# Side-chain replacements in a nanobody against an archaeal L7Ae-family protein

The site on this archaeal protein of the ribosomal L7Ae/L30e/S12e/Gadd45 family poses a mixed chemical problem. A helix and a β-strand are joined by a short polar loop, and nonpolar side chains lie among charged ones. A binder has to cover the nonpolar surface while finding partners for any polar groups that it shields from water.

Target sequence: MAKAQDKTVKDIKALLEKKKILIGTKTTLKALRAGKLAKAFLAINCSEATKEDLRHYTTGSSVEVVQTHLNSEELGVVCKKSFTVSLLGVLK

Starting nanobody: QVQLVESGGGLVQSGDSLRLSCTASGRISSFDTMGWYRQAPGKRRELVADISSGGSTNYADSVKGRFTISRDNTKDTVYLQMNSLKPEDTAVYYCNANRKEPFSTYWGKGTQVTVSS

Folding the sequences together gives this model.
């Protein structure tokens, strides 16, 4: 279960309130390819295929990538979604 | 979160040398790879040099023999010594750090290097 006091969780919640977060792998990767992301957060159980895509697309840009300690179910809860979330994007 | 801060860029003449520094806000020994990329106007960002935690180095063909990457774990700093600079080396130089577990990548904001003929 996600802890509300975790700095990563607090950062994500603040960004959600500012409407600066894209939720989901497809949406995040699309924005990354378009050059619209500043940062990405990954669930700890994010697939290797997604990590490889991130490595590929971030080499050409200054987008930071941080894998969280949260699994995709926990990350979904933090985002207040009824589905699992493996990848979040932070808009510039 | 780790911050990477580059310094040492500037305007120099062809044939000159510059030394770039990248200082991390955390322990660089925790990264699997650190290095330098550069981006000239209208071009894709390209690898210049990287160095592994074990000390192995890798260089772009265009800089071999002229550039040397090194690291100082006690100062949490990675250096790029750039000798025999050419106008084609003109670019913004970015520091990069990568960790496999937990998966993470960090970038500096870049430092401008301009080499006039």
């Amino acid at each position: 279960m996600a802890k509300a006091q975790d700095k990563t969780v607090k950062d994500i919640k603040a960004l959600l309130e500012k409407k600066k977060i894209l939720i989901g792998t497809k949406t995040t990767l699309k924005a990354l390819r378009a050059g619209k992301l500043a940062k990405a957060f990954l669930a700890i159980n994010c697939s290797e295929a997604t990590k490889e895509d991130l490595r590929h697309y971030t080499t050409g840009s200054s987008v930071e990538v941080v894998q969280t300690h949260l699994n995709s179910e926990e990350l979904g809860v933090v985002c207040k979604k009824s589905f699992t979330v493996s990848l979040l994007g932070v808009l510039k | 979160q780790v911050q990477l801060v580059e310094s040492g860029g500037g305007l120099v003449q062809s044939g000159d040398s510059l030394r770039l520094s990248c200082t991390a806000s955390g322990r660089i020994s925790s990264f699997d790879t650190m290095g330098w990329y550069r981006q000239a106007p209208g071009k894709r960002r390209e690898l210049v040099a990287d160095i592994s935690s074990g000390g192995s180095t890798n260089y772009a063909d265009s800089v071999k023999g002229r550039f040397t990457i090194s690291r100082d774990n006690t100062k949490d700093t990675v250096y790029l010594q750039m000798n025999s600079l050419k106008p084609e080396d003109t670019a913004v130089y970015y520091c990069n750090a990568n960790r496999k577990e937990p998966f993470s990548t960090y970038w500096g904001k870049g430092t401008q290097v301009t080499v006039s003929s």

Both chains are numbered sequentially, without an antibody numbering scheme. Every structure here, and every gain, loss or absence of change, is a computational estimate rather than a measurement.

In the starting model, the binder's CDR3 loop runs along the target strand, with backbone hydrogen bonds from F103 to target Q67 and from T105 to target V65. Framework residues Y37, R45 and W107 meet the target between T59 and S62, and binder Q1 hydrogen-bonds to target K39. Each variant is made from, and compared with, the best design so far, called the parent.

## 1. P102S and S104Y

Together, P102S and S104Y are predicted to be deleterious. In the parent, binder P102 only grazes target Q67, and binder S104 grazes target V65 and V66. The variant cannot be placed reliably on the target. Losing proline's rigidity or adding tyrosine's bulk could disturb the loop, but the two effects are not separated. The starting design remains the parent.

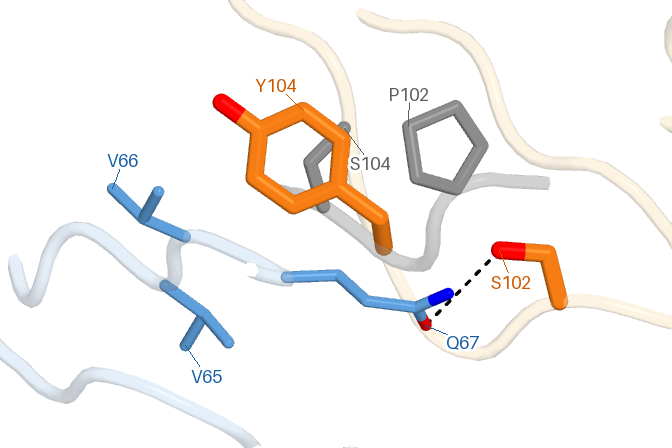
P102S and S104Y near target V65, V66 and Q67, with old side chains in gray, new ones in orange and target residues in blue. In every panel, a dashed line is a polar contact in that particular model; only those that persist from model to model count as bonds in the text.

## 2. F103M

With F103M, predicted affinity increases greatly. The phenylalanine lies between helix and strand, against target L42, K51, R55, V65 and Q67. Methionine keeps the backbone hydrogen bonds to Q67 and still rests against K51, R55 and V65, but reaches L54 in place of L42. Its slim, flexible chain probably fits this space better than a rigid ring.

Elsewhere, binder Q1 gains a hydrogen bond to target D11 and the backbone of binder W107 gains one to target E64, while binder R45 loses contact with target G60 and S61. This variant becomes the parent.

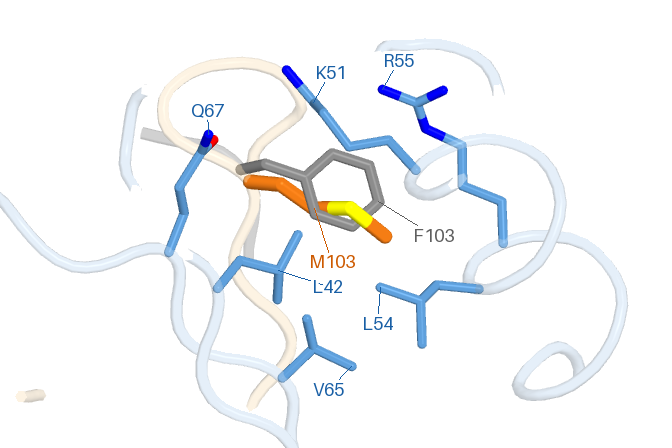
F103M among target L42, K51, L54, R55, V65 and Q67.

## 3. S52T and M103F

Combining S52T with M103F is expected to hurt badly. Binder S52, in CDR2, has no persistent target contact, whereas M103F undoes the previous replacement, and the modelled complex becomes uncertain. The reversal is the likelier cause of the loss, although S52T may contribute. The parent is unchanged.

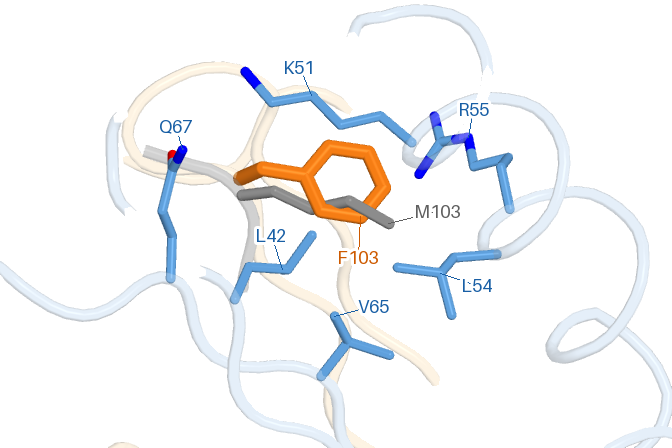
M103F with target L42, K51, L54, R55, V65 and Q67.

## 4. K100Q and M103E

Predicted affinity decreases sharply with K100Q and M103E. Binder K100 only brushes target R55, while M103 sits against target L54 and V65, and the variant has no dependable binding mode. Despite the nearby positive charges of target K51 and R55, glutamate may be costly to bury here. The paired change cannot confirm this, and neither replacement is kept.

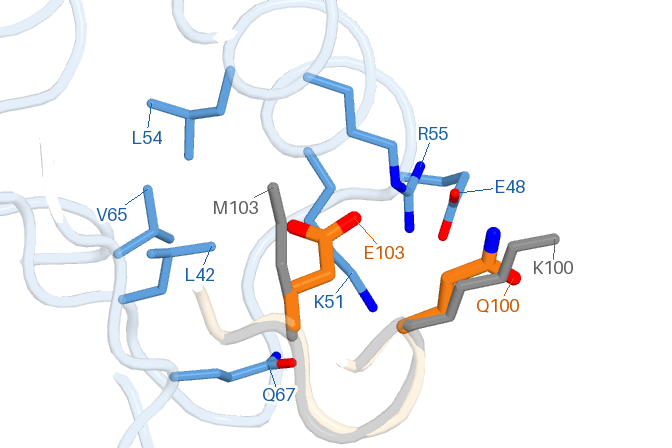
M103E and K100Q overlaid on the parent's pose, near target K51, L54, R55 and V65.

## 5. M103I

M103I alone is predicted to be strongly deleterious. The methionine's fit against target K51, L54, R55 and V65 gives way to an uncertain placement of the whole binder. Isoleucine is also nonpolar, but it is shorter and branches next to the backbone, which suggests that shape matters as well as hydrophobicity. Methionine stays.

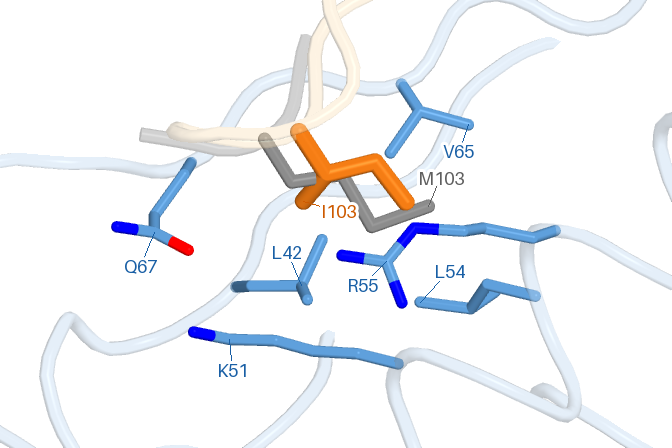
M103I beside target L42, K51, L54, R55, V65 and Q67.

## 6. M103D

A large decrease in predicted affinity follows M103D, and no trustworthy complex emerges. Aspartate probably falls short of target L54 and puts a strongly hydrated carboxylate where methionine covers nonpolar surface. The neighbouring target K51 and R55 do not appear to compensate, and the variant is dropped.

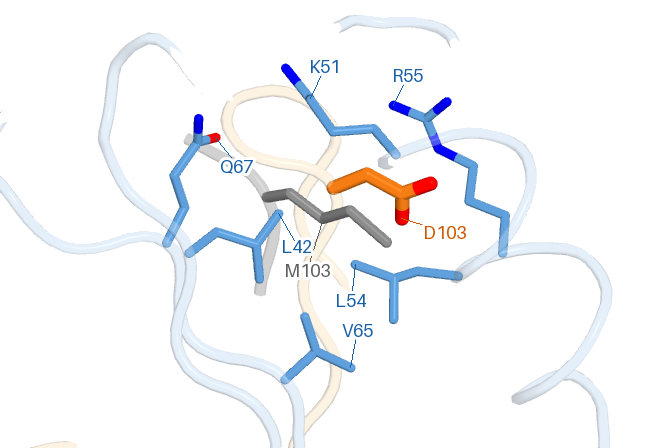
M103D superimposed on the parent's pose, among target K51, L54, R55 and V65.

## 7. E101F and Y106W

The pair E101F and Y106W is expected to hurt severely. In the parent, binder E101 forms a salt bridge with target K51, and binder Y106 rests on target V66. Phenylalanine cannot make that salt bridge, and tryptophan needs more room than tyrosine. Either could explain why the variant has no well-defined position on the target, and neither is carried forward.

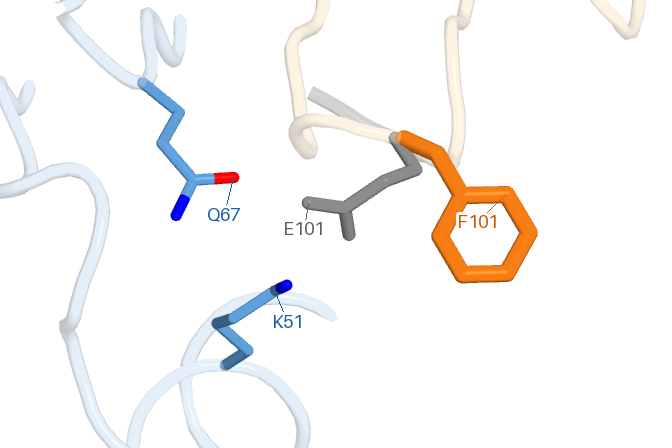
E101F laid onto the parent's pose, with target K51 and Q67.

## 8. P102Y

P102Y causes a large decrease in predicted affinity. In the current parent, the proline lies against target Q67, and with tyrosine the docking becomes unreliable. Proline restricts the backbone just before binder M103, so it may hold that residue ready to pair with the target strand. A poor fit of the larger ring is also possible. P102 is retained.

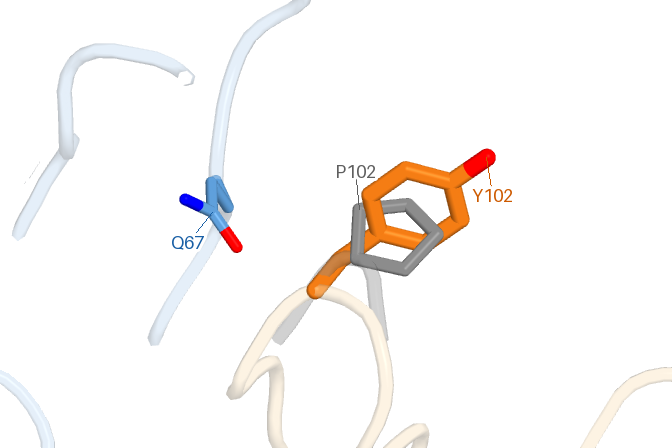
P102Y placed on the parent's pose, next to target Q67.

## 9. P102I and S104R

P102I with S104R is predicted to be highly deleterious. The replacements flank binder M103, removing the proline that meets target Q67 and putting a long, charged side chain where serine skims target V65. The resulting complex is too uncertain to interpret. The loss is consistent with a need for proline, though arginine may add to it, and the parent stands.

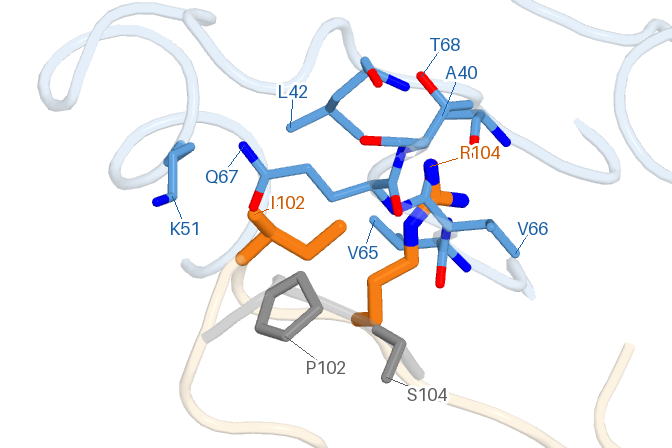
P102I and S104R overlaid on the parent's pose, near target L42, V65, V66 and Q67.

## 10. T105I

Predicted affinity increases with T105I. Both residues pair with target V65 through the backbone and rest against it. Isoleucine preserves threonine's β-branching, which suits an extended strand, while exchanging the hydroxyl for hydrocarbon that probably matches the valine better. The backbone of binder K100 also gains a hydrogen bond to target R55. This variant becomes the parent.

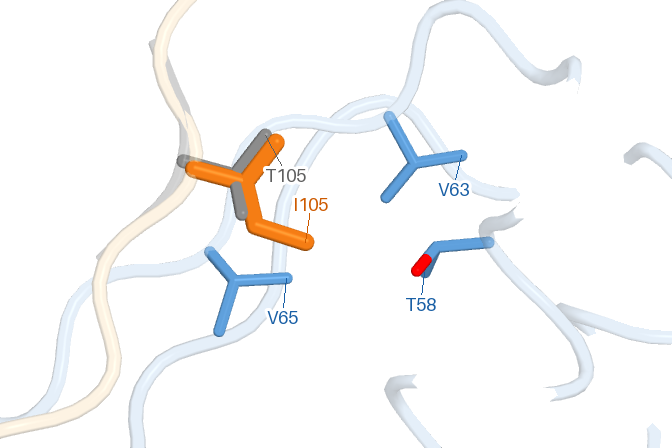
T105I with target T58, V63 and V65.

## 11. N98Y and S104L

N98Y and S104L together are predicted to be beneficial. Binder N98 has no lasting target contact, but the tyrosine lies against target R55 and hydrogen-bonds to it. At binder position 104, serine's marginal contact with target V65 gives way to leucine resting on target V66. An aromatic ring suits arginine's flat guanidinium group and leucine suits valine, so either or both may supply the gain.

Binder Q1 adds a hydrogen bond to target E64. Binder R45 shifts its packing from target S62 to S61 and hydrogen-bonds to S62, while the backbone bonds from binder K100 to target R55 and from binder W107 to target E64 are lost. Both replacements enter the parent.

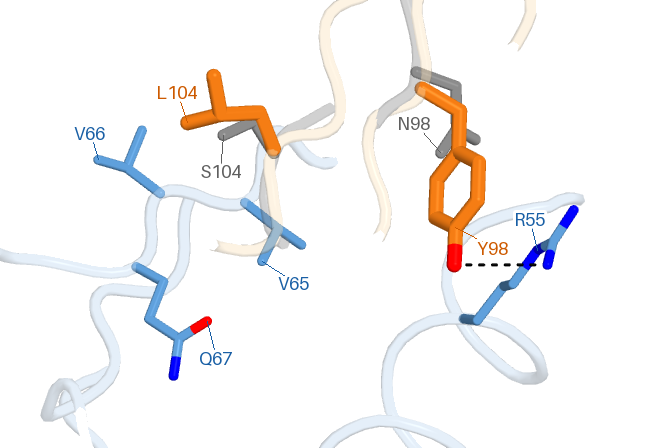
N98Y and S104L with target R55, V65, V66 and Q67.

## 12. M103N

M103N is expected to hurt considerably. Methionine in this parent contacts target K51, R55, V65 and Q67, whereas the asparagine variant cannot be positioned with confidence. Asparagine resembles aspartate in size but is uncharged, so a short, polar side chain appears unsuitable even without a charge. M103 is kept.

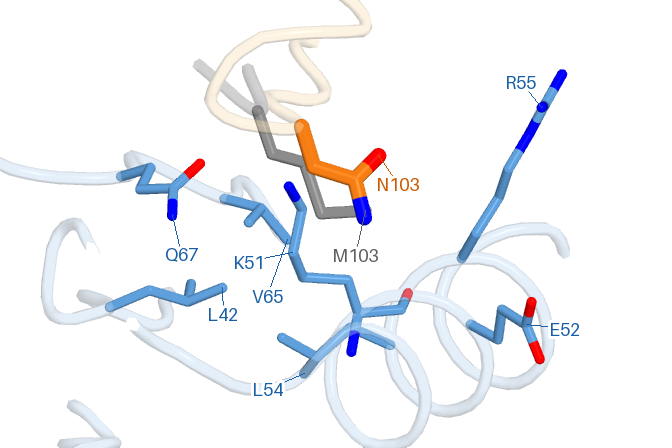
M103N superimposed on the parent's pose, among target K51, L54, R55, V65 and Q67.

## 13. I105Y

With I105Y, predicted affinity decreases steeply. Isoleucine sits against target V65 where the two backbones pair, and the tyrosine variant yields no credible arrangement. The ring is plausibly too large to fit while the backbones stay close. The parent keeps I105.

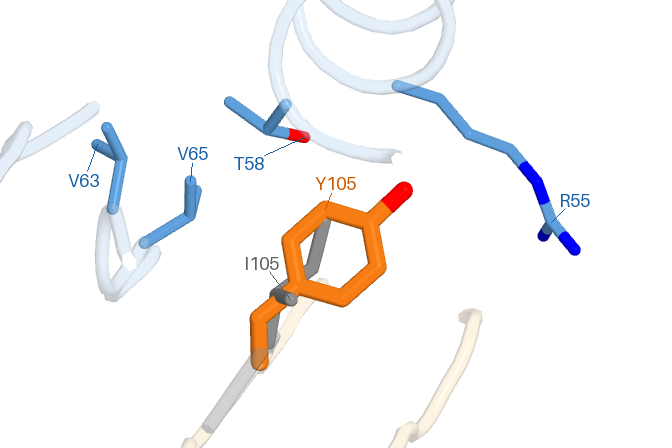
I105Y near target R55, T58, V63 and V65.

## 14. I105V

I105V is predicted to be neutral. Valine keeps both the backbone hydrogen bond and the packing with target V65, and binder W107 gains a hydrogen bond to the backbone of target T58. A compact, nonpolar, β-branched residue seems sufficient, with little owed to isoleucine's extra carbon. The parent is unchanged.

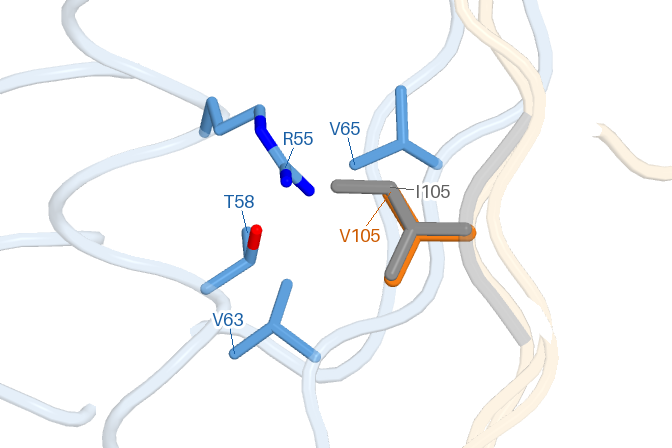
I105V beside target R55, T58, V63 and V65.

## 15. Y106L

Y106L leaves predicted affinity essentially unchanged. Tyrosine spans target E64 and V66, whereas leucine contacts only E64, and binder Q1 loses its hydrogen bond to target K39. These losses carry no evident cost, which suggests that an aromatic ring is not required here. With no gain, the parent retains tyrosine.

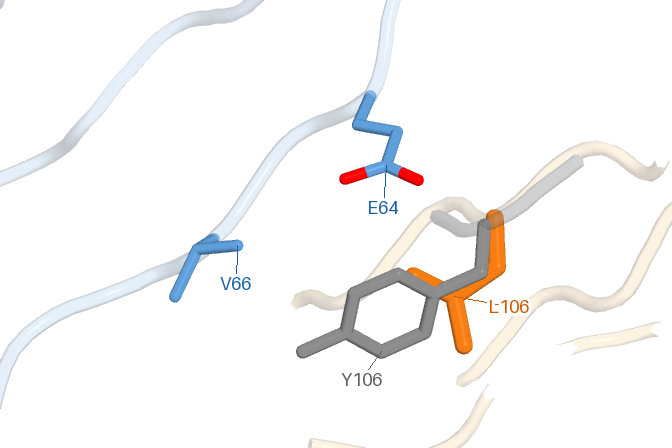
Y106L with target E64 and V66.

## 16. Y98V and P102K

A large decrease in predicted affinity accompanies Y98V and P102K. Valine lacks the reach and the hydroxyl that tyrosine offers target R55, and lysine displaces the proline beside target Q67. No reliable complex is obtained. Earlier variants lacking that proline also fare poorly, so the loss cannot be assigned to Y98V. Both replacements are discarded.

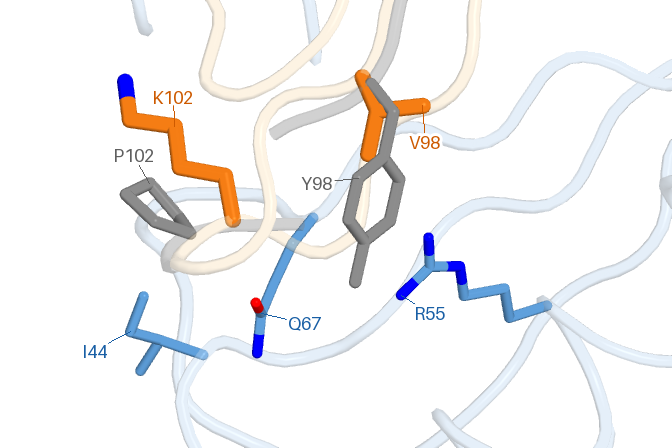
Y98V and P102K laid onto the parent's pose, near target I44, R55 and Q67.

## 17. Y98F and Y106D

Y98F combined with Y106D is predicted to be strongly deleterious, and the binder's placement becomes uncertain. Phenylalanine keeps the ring but lacks the hydroxyl available for hydrogen bonding to target R55. Aspartate gives up tyrosine's cover of target V66 and brings a negative charge toward target E64. Repulsion is a plausible cause, but the hydroxyl may matter too. The parent stays as it is.

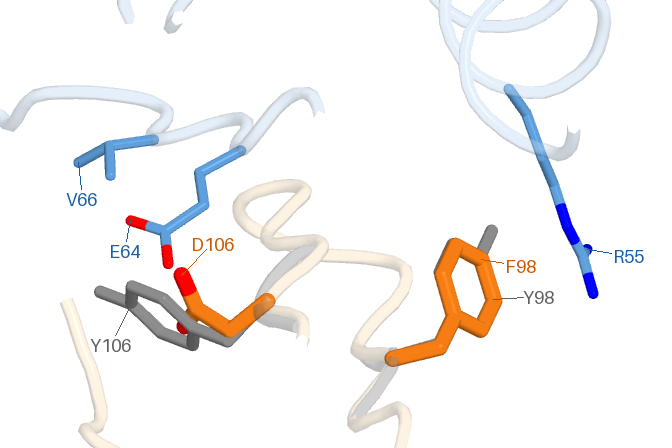
Y98F and Y106D overlaid on the parent's pose, with target R55, E64 and V66.

## 18. E101S and Y106I

Predicted affinity decreases with E101S and Y106I. Binder E101 forms a salt bridge with target K51 while lying near the like-charged target E48, and serine makes no sustained contact. Isoleucine at binder position 106 loses target V66 and only grazes target E64. Also lost are the hydrogen bonds from binder Q1 to target K39 and from binder R45 to target S62, along with the contact of binder W107 with target T59.

Since Y106L is tolerated, the missing salt bridge is a reasonable suspect, but isoleucine's different shape could equally contribute. Neither replacement is kept.

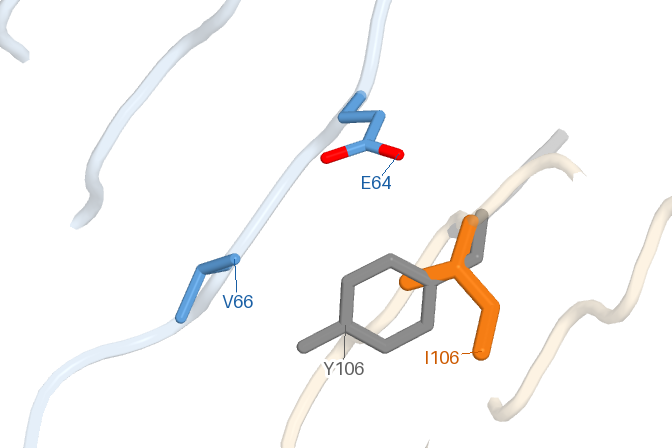
Y106I next to target E64 and V66.

## What the target favors

The best design overall is variant 11, which carries N98Y, F103M, S104L and T105I. Its interface is modelled with confidence, and its predicted affinity is far higher than that of the starting nanobody.

Final sequence: QVQLVESGGGLVQSGDSLRLSCTASGRISSFDTMGWYRQAPGKRRELVADISSGGSTNYADSVKGRFTISRDNTKDTVYLQMNSLKPEDTAVYYCNAYRKEPMLIYWGKGTQVTVSS

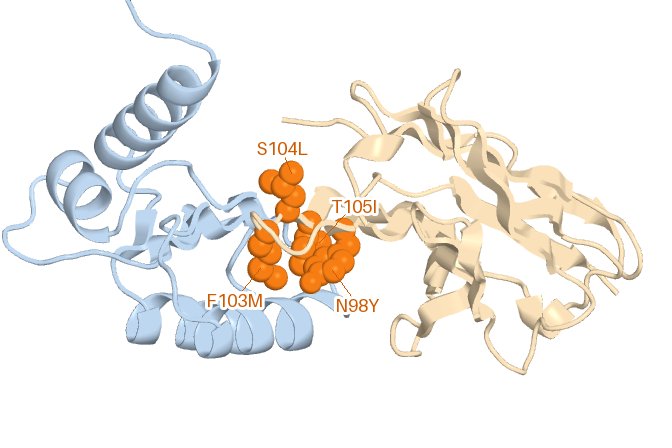
The final complex, with the target in pale blue, the binder in pale orange and the side chains that differ from the start as orange spheres.

The predictions favor a CDR3 that pairs with the target backbone at V65 and Q67, while framework R45 and W107 cover the target from T59 to V63. Binder position 103 is best served by the long, flexible, nonpolar chain of methionine, lying between helix and strand. Position 105 prefers isoleucine or valine against target V65, and proline appears to be needed at 102.

Tyrosine at binder position 98, facing target R55, and leucine at 104, on target V66, are favored as a pair. Glutamate at 101 seems worth keeping for its salt bridge with target K51, although it is never replaced alone. Position 106 accepts tyrosine or leucine.

The predictions argue against short polar, acidic or β-branched residues at binder position 103, where phenylalanine also trails methionine. They likewise disfavor tyrosine at 105, removal of the proline at 102 and, less certainly, a negative charge at 106 beside target E64.